# Side-chain swaps in an antibody against a PAAR domain-containing protein

The target was a PAAR domain-containing protein from Betaproteobacteria.

Target sequence: MAQRPVIRKGDTTSHGGVVVTGDETVVIFGQPMARVGDQVTCPRCNGTHVIVEGIETTGSDRKTALEGMKTSCGATLIASQRFYQLG

Starting antibody Fv, numbered sequentially along its heavy (H:) and light (L:) chains: VH: QVQLVQSGAEVKKPGASVKVSCKASGYTFIKSAINWVRQATGQGLEWMGGMLIRHEITGYAQKFQGRVTMTTNTAISTAYMELSSLRSEDTAVYYCVRGVRIKVGGRSRWLRGPWGQGTLVTVSS VL: QSVLTQPPSASGTPGQRVTISCSGSSSNIGLDGVSWYQQLPGTAPKLLIYSNNKRPSGVPDRFSGSKSGTSASLAIGGLQSEDEADYYCAADEDNSVLPWVFGGGTRLTVL

Backbone model:
């Protein structure tokens, strides 16, 4: 099964946006892990945006966001680290 | 009582794979991490990687990237480490180590232990 | 080629106080969270100290830990013959939840 890098607060989107919230209990190279519902900026699209795609895990209450997954405005998430993966 | 009990010793040929199991008891497995550490005879401790169990997130040490896979079966509180493309240099005792987050002075810290009893893997031709 | 640096050996006589140093960097010891492990021959490591200076239940108070900047120290007071073992320091790395780094170990001999 192909693993994909975990998205963090501070990672960018295909629209040039930035992930701005995350799970402070899971810190990856100094930045919180991102989940479905975390806030994302978008320079192309008006309004507030969030991560809408994620993978369910056994114990987590919110789905974990991975590289290539979508935001509410259709942007794709771009990981800046490849050490921490899920899949 | 917190316990980690590992599978028995293995003898492998170069090029093979090995999968070591680690059965946990006495605590809530899913709320923890599992680390894998190895030690060649007469040598120091070497972290191979670990897993945040509830999140199913793994991180592997660079040296083992591409050769190691860490998995769990939460229904039986068991962690697994599989190392492929074995070489003689992989001969070592392999340990699983529990990690739990605790609060110390308002900060969240790892408490890492206990260790499993160790699994000797011998790679010889 | 351990990430943390320990002297390879230390020695003392019964009743003495011995210290074992551990040197790291701002990316590990400098972030706090140093732990120490005792390994008796043929056994798995046993936790002695966590969070720089805390002892788990069952560890005698003659074992103590300290940290200053990017260096840590394990002190063993009232040295006993059963303290002859290998001692490892360990720390978190890179302000991340998983990476764990070790010193090269110190072989303590009780003379």
């Amino acid at each position: 099964m192909a693993q994909r890098p975990v998205i963090r607060k501070g990672d960018t989107t295909s629209h040039g946006g930035v992930v701005v919230t995350g799970d402070e209990t899971v810190v990856i190279f100094g930045q919180p892990m991102a989940r479905v519902g975390d806030q994302v900026t978008c320079p192309r699209c008006n309004g507030t945006h969030v991560i809408v795609e994620g993978i369910e895990t056994t114990g987590s209450d919110r789905k974990t966001a991975l590289e290539g997954m979508k935001t509410s405005c259709g942007a794709t998430l771009i990981a800046s680290q490849r050490f921490y993966q899920l899949g | 009582q917190v316990q980690l009990v590992q599978s028995g010793a293995e003898v492998k040929k170069p090029g093979a794979s090995v999968k070591v199991s680690c059965k946990a008891s006495g605590y809530t497995f899913i709320k923890s991490a599992i680390n894998w550490v190895r030690q060649a005879t007469g040598q120091g401790l070497e972290w191979m990687g670990g897993m945040l169990i509830r999140h199913e997130i793994t991180g592997y040490a660079q040296k083992f990237q591409g050769r190691v896979t860490m998995t769990t079966n939460t229904a039986i509180s068991t962690a697994y480490m599989e190392l492929s493309s074995l070489r003689s240099e992989d001969t070592a005792v392999y340990y699983c180590v529990r990690g739990v987050r605790i609060k110390v002075g308002g900060r969240s810290r790892w408490l890492r232990g206990p260790w499993g009893q160790g699994t000797l893997v011998t790679v010889s031709s | 080629q351990s990430v943390l640096t320990q002297p390879p050996s230390a020695s003392g006589t019964p009743g003495q106080r011995v210290t074992i140093s551990c040197s790291g960097s701002s990316s590990n010891i400098g972030l706090d969270g140093v732990s120490w492990y005792q390994q008796l021959p043929g056994t798995a490591p046993k936790l002695l100290i966590y969070s720089n200076n805390k002892r788990p239940s069952g560890v005698p108070d003659r074992f103590s830990g300290s940290k200053s900047g990017t260096s840590a120290s394990l002190a063993i007071g009232g040295l006993q013959s059963e303290d002859e073992a290998d001692y490892y320091c360990a720390a978190d790395e890179d302000n991340s939840v998983l990476p764990w780094v070790f010193g090269g170990g110190t072989r303590l001999t009780v003379l």

All structures and binding changes described here were predicted by computer, not measured in experiments.

## Trial 1: H:E56G

The swap H:E56G gave a predicted loss of affinity against the starting design, which remained the incumbent, or best so far. In CDR-H2, H:Glu56 had rested against target Thr57 and hydrogen-bonded to both the side chain and backbone of target Thr58. Glycine offers no side-chain partner and loosens a loop, which may explain why the variant could not be placed reliably.

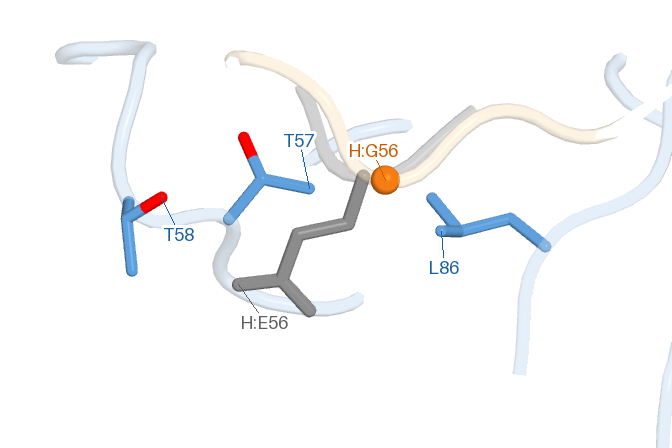
H:E56G near target Thr57, Thr58 and Leu86, with the old side chain gray, the new one orange and target residues blue. In every panel, a dashed line is a polar contact in that particular model; only those that persist from model to model count as bonds in the text.

## Trial 2: H:H55Y/H:W110Y/L:W100L

With H:H55Y/H:W110Y/L:W100L, predicted affinity rose, and this design became the incumbent. H:Tyr55 kept the histidine's contacts with target Val26 and Met33 and also reached Ser60, as a longer aromatic side chain might. The other swaps, in CDR-H3 and CDR-L3, made no lasting target contact before or after. Elsewhere, H:Arg101 gained a hydrogen bond to the target Thr25 backbone, while H:Ile30 left target Thr58. No single swap could be credited.

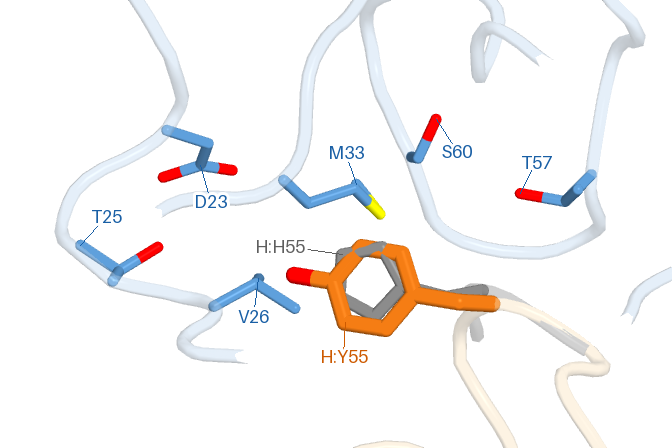
H:H55Y among target residues including Val26, Met33 and Ser60.

## Trial 3: H:I57L

Predicted affinity fell sharply with H:I57L, and the incumbent stayed. H:Ile57 had nestled against target Val6 and Tyr84, whereas the leucine variant had no dependable binding mode. Leucine is similarly hydrophobic but branches farther from the backbone, suggesting that shape mattered here.

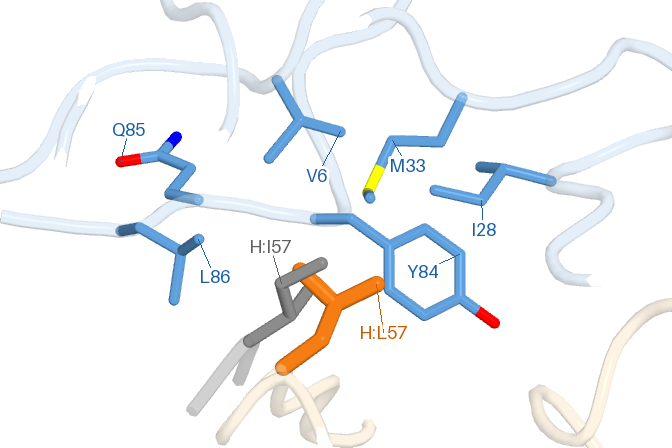
H:I57L with target residues including Val6, Met33 and Tyr84.

## Trial 4: H:E56G/H:I57V/L:P99L

The combination H:E56G/H:I57V/L:P99L was predicted to destabilize the complex greatly and was discarded. The original residues had contacted target Thr57 and Thr58, Val6 and Tyr84, and Phe83, respectively. No trustworthy arrangement emerged. Since H:E56G had already been unfavorable alone, the result said little about its companions.

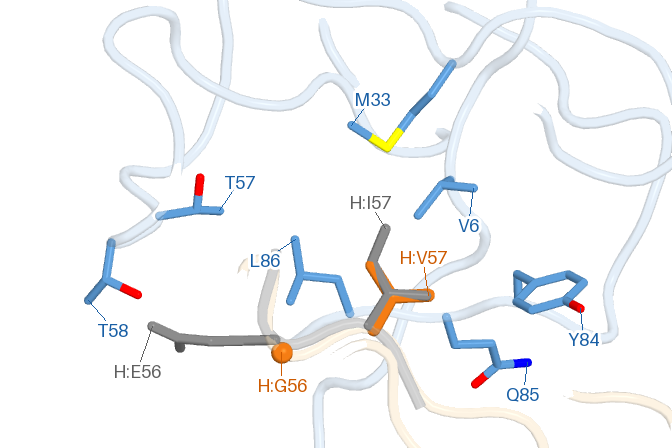
H:I57V and H:E56G near target Val6, Thr57, Thr58 and Tyr84.

## Trial 5: H:L52P

H:L52P brought a large predicted loss and was dropped. H:Leu52, in CDR-H2, had leaned on target Tyr84, but the variant's placement was uncertain. Proline shortens the hydrophobic reach and constrains the backbone, so it may have disturbed both that contact and the loop.

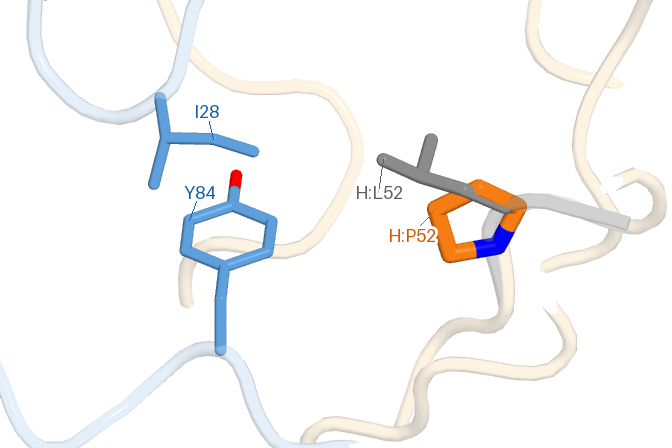
H:L52P, laid onto the earlier design's pose, beside target Ile28 and Tyr84.

## Trial 6: H:I57S

Under H:I57S, predicted affinity decreased steeply, leaving the incumbent in place. The model could not settle on a complex. Small, polar serine was presumably a poor substitute for isoleucine against the nonpolar surfaces of target Val6 and Tyr84.

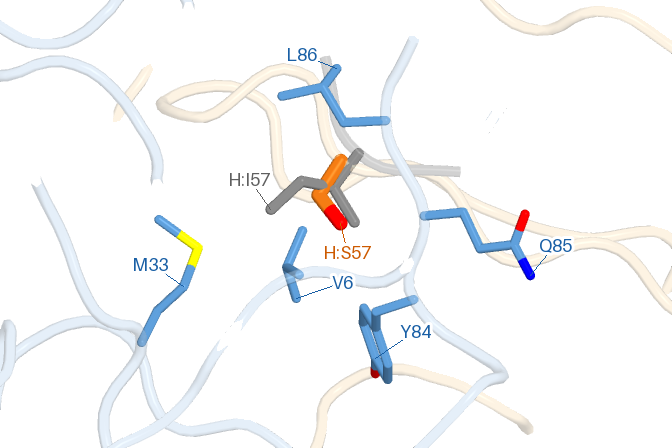
H:I57S near target Val6, Met33 and Tyr84.

## Trial 7: H:Y55F/H:R101M/L:L98D

H:Y55F/H:R101M/L:L98D produced a large predicted loss and was set aside. The swaps removed the hydroxyl from the ring touching target Val26, Met33 and Ser60, replaced the arginine bonded to target Thr25, and put a charge where L:Leu98 had lain against target Tyr84. Any of these could have hurt, and without a reliable structure they could not be separated.

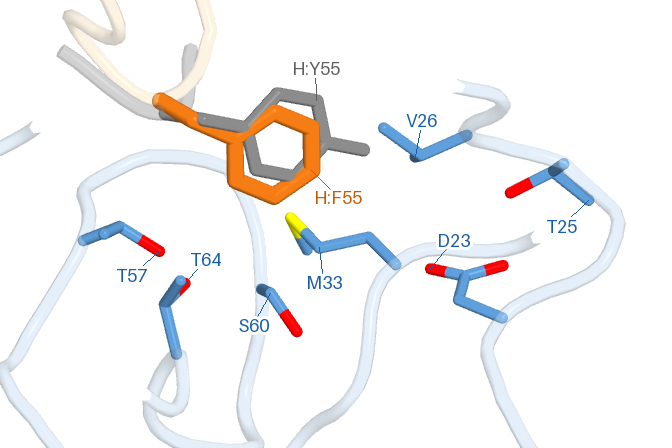
H:Y55F near target Asp23, Val26, Met33 and Ser60.

## Trial 8: H:G59Q

Predicted affinity decreased with H:G59Q, which was not kept. H:Gly59, in CDR-H2, had only grazed target Phe83, and glutamine found no stable partner. The antibody shifted, losing the contacts of H:Trp47 with target Phe83 and H:Ile57 with target Val6, plus the hydrogen bond from H:Thr58 to target Gln3. A flexible polar side chain apparently offered nothing in return.

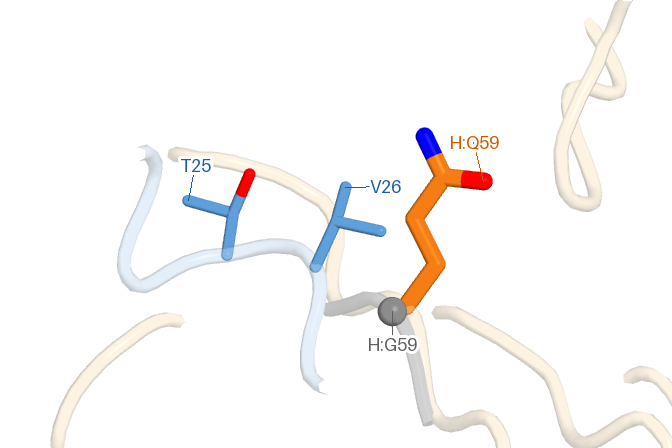
H:G59Q near target Thr25 and Val26, with the old binder laid onto the new pose.

## Trial 9: L:L98T

L:L98T was predicted to destabilize the complex, so the incumbent stood. In CDR-L3, L:Leu98 had lain against target Tyr84 and hydrogen-bonded to it through its own backbone, whereas the shorter, more polar threonine merely brushed it. L:Glu93 gained contact with target Phe29 and L:Ser96 bonded to the target Val27 backbone, but these seemingly did not compensate.

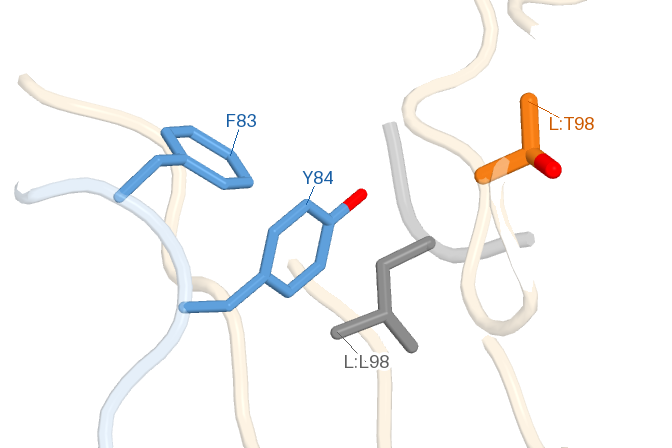
L:L98T beside target Phe83 and Tyr84.

## Trial 10: H:R54F/H:G59F/L:L98A

For H:R54F/H:G59F/L:L98A, predicted affinity fell, and the variant was rejected. The antibody bound in a different orientation. H:Arg54 had hydrogen-bonded to target Thr57 and Gly59, but H:Phe54 only skimmed target Phe29. H:Phe59 met target Val26 instead of Phe83, and L:Ala98 gave up target Tyr84 for a faint touch on Thr58. With the whole interface rearranged, no swap could be judged individually.

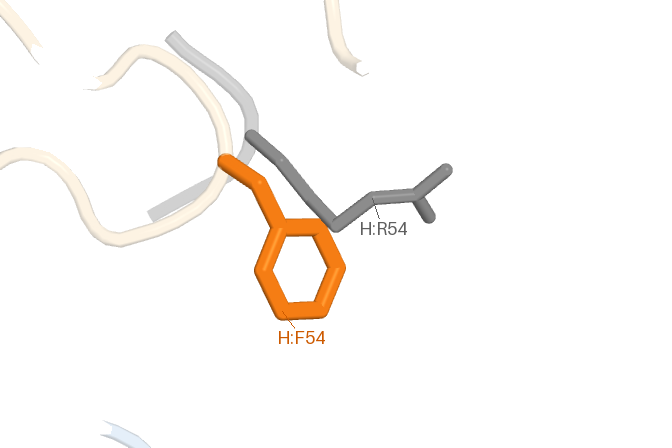
H:R54F, with the old binder laid onto the new pose and no target residue close enough to draw.

## Trial 11: H:Y55E/H:E56Q/H:I57T

The adjacent swaps H:Y55E/H:E56Q/H:I57T caused a severe predicted loss and were abandoned. No convincing complex formed in the model. Polar groups replaced the surfaces facing target Val26, Met33, Val6 and Tyr84, while the partner of target Thr58 lost its charge. Reduced hydrophobic contact was a plausible cause.

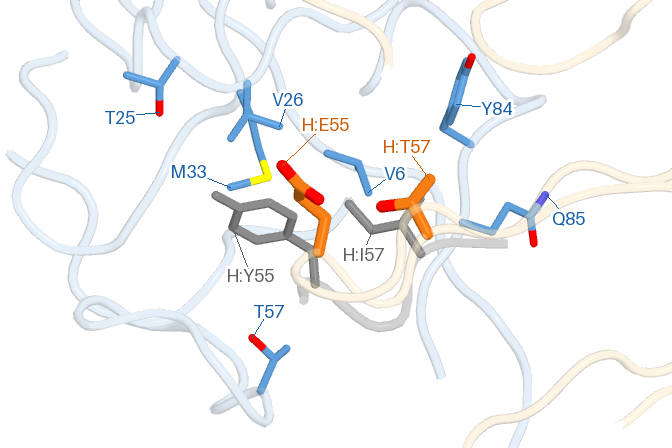
H:Y55E and H:I57T, laid onto the earlier design's pose, near target Val6, Val26, Met33 and Tyr84.

## Trial 12: L:P99L

On its own, L:P99L gave a predicted gain and became the incumbent. Leucine touched target Phe83, as proline had, and nearby L:Ser96 gained a hydrogen bond to target Tyr84. Releasing proline's constraint may have let CDR-L3 settle better while preserving a nonpolar contact. The same swap had been part of the large predicted loss in trial 4.

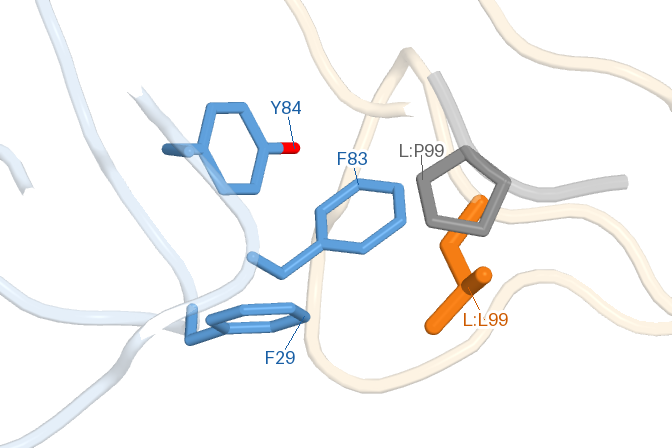
L:P99L beside target Phe29, Phe83 and Tyr84.

## Trial 13: H:Y55L/H:E56F/H:T58S

Predicted affinity fell heavily with H:Y55L/H:E56F/H:T58S, and the incumbent was retained. The variant lacked the ring beside target Val26 and Met33 and the carboxylate that had bonded to target Thr58. Serine could in principle have preserved the hydrogen bonds of H:Thr58 to target Gln3 and Gln85, but the structure was too uncertain to tell.

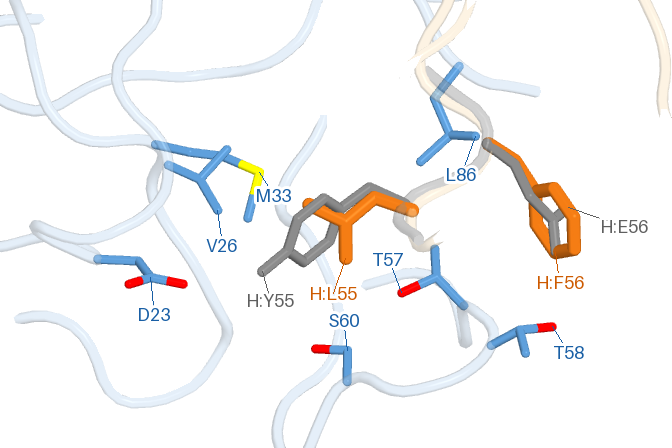
H:Y55L and H:E56F near target Val26, Met33, Thr57 and Thr58.

## Trial 14: H:G59Y

H:G59Y was predicted to stabilize the complex and was carried forward. Where glycine had hardly reached target Phe83, tyrosine lay against Phe29, Phe83 and Tyr84. H:Trp47 and L:Leu99 lost contact with target Phe83, and H:Arg54 lost its backbone-to-backbone bond with target Gly59. The new aromatic contacts apparently outweighed these costs. Glutamine had offered no ring, and phenylalanine had been tried only alongside other swaps.

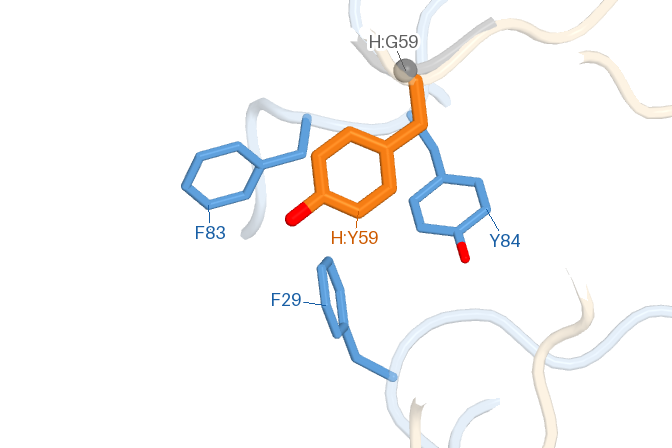
H:G59Y with target Phe29, Phe83 and Tyr84.

## Trial 15: H:E56L/H:I57W/L:N95I

A large predicted loss followed H:E56L/H:I57W/L:N95I, which was discarded. In the incumbent, H:Glu56 touched target Thr57, H:Ile57 met target Val6 and Tyr84, and L:Asn95 grazed target Val27. The variant had no credible placement. Tryptophan may have been too bulky for a site where even leucine had fared poorly, though the swaps were not separated.

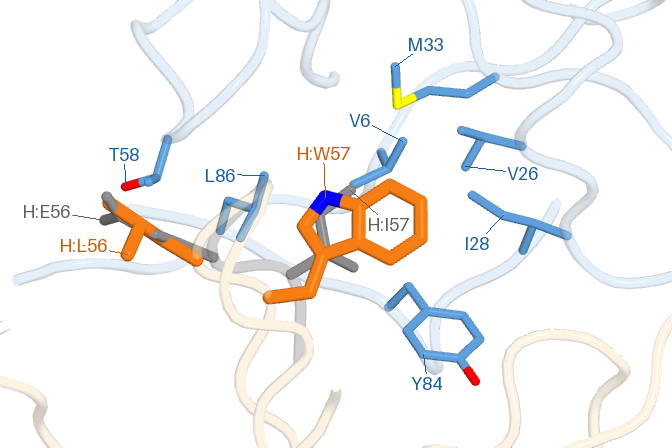
H:I57W and H:E56L near target Val6, Thr58 and Tyr84.

## Trial 16: H:S32A/H:I57V/L:D94E

With H:S32A/H:I57V/L:D94E, predicted affinity increased, giving a new incumbent. H:Val57 preserved the contacts with target Val6 and Tyr84, perhaps because valine, like isoleucine, is nonpolar and branches next to the backbone. Position H:32, in CDR-H1, had no lasting contact either way. L:Glu94 brushed target Gly30, where aspartate had also brushed Phe29. Elsewhere, H:Ile30 reached target Gly59, H:Leu52 reached target Ile28, and H:Tyr55 hydrogen-bonded to target Asp23. Which swap produced these adjustments was unresolved.

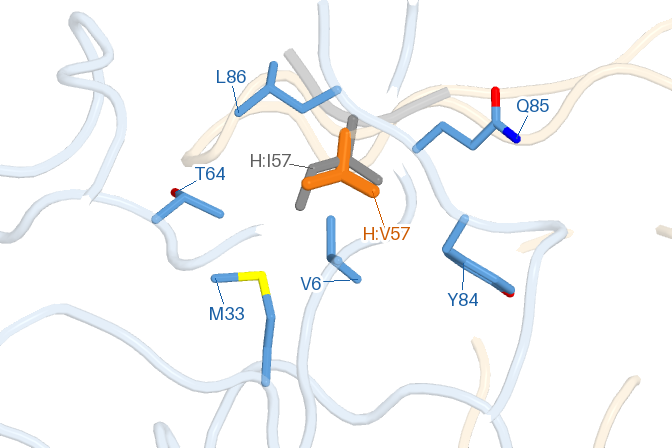
H:I57V among target residues including Val6, Met33 and Tyr84.

## The resulting design

The best design carried H:S32A/H:H55Y/H:I57V/H:G59Y/H:W110Y/L:D94E/L:P99L/L:W100L. It had a confidently modelled interface and a large predicted gain over the start.

Final sequence: VH: QVQLVQSGAEVKKPGASVKVSCKASGYTFIKAAINWVRQATGQGLEWMGGMLIRYEVTYYAQKFQGRVTMTTNTAISTAYMELSSLRSEDTAVYYCVRGVRIKVGGRSRYLRGPWGQGTLVTVSS VL: QSVLTQPPSASGTPGQRVTISCSGSSSNIGLDGVSWYQQLPGTAPKLLIYSNNKRPSGVPDRFSGSKSGTSASLAIGGLQSEDEADYYCAADEENSVLLLVFGGGTRLTVL

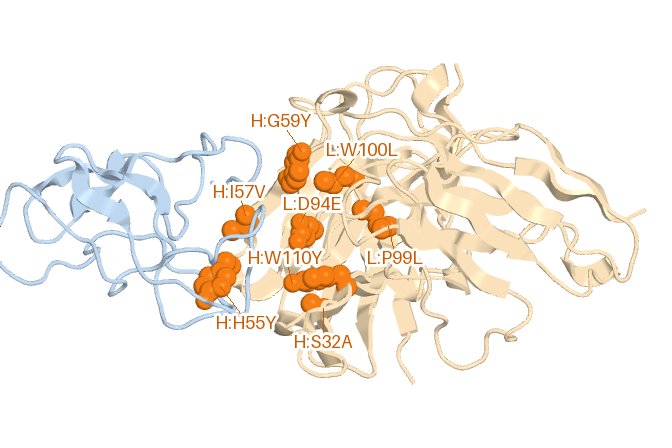
The whole final complex, with the target pale blue, the binder pale orange and side chains that differ from the start as orange spheres.

## What the predictions favored against this target

CDR-H2 carried most of the interface. The predictions favored tyrosine at H:59 against target Phe29, Phe83 and Tyr84, and a nonpolar, beta-branched isoleucine or valine at H:57 against target Val6 and Tyr84. Tyrosine at H:55 suited target Val26, Met33 and Asp23, although it was never tested alone.

Polar contacts came from H:Glu56 with target Thr58, H:Arg54 with target Thr57 and Gly59, and H:Thr58 with target Gln3 and Gln85. Of these, only H:Glu56 was probed singly. Leucines at H:52 and L:98 covered target Tyr84, and leucine was preferred to proline at L:99.

The clearest choices to avoid, each a predicted loss by itself, were proline at H:52, glycine at H:56, leucine or serine at H:57, glutamine at H:59 and threonine at L:98. Every trial that replaced H:Glu56 lowered predicted affinity.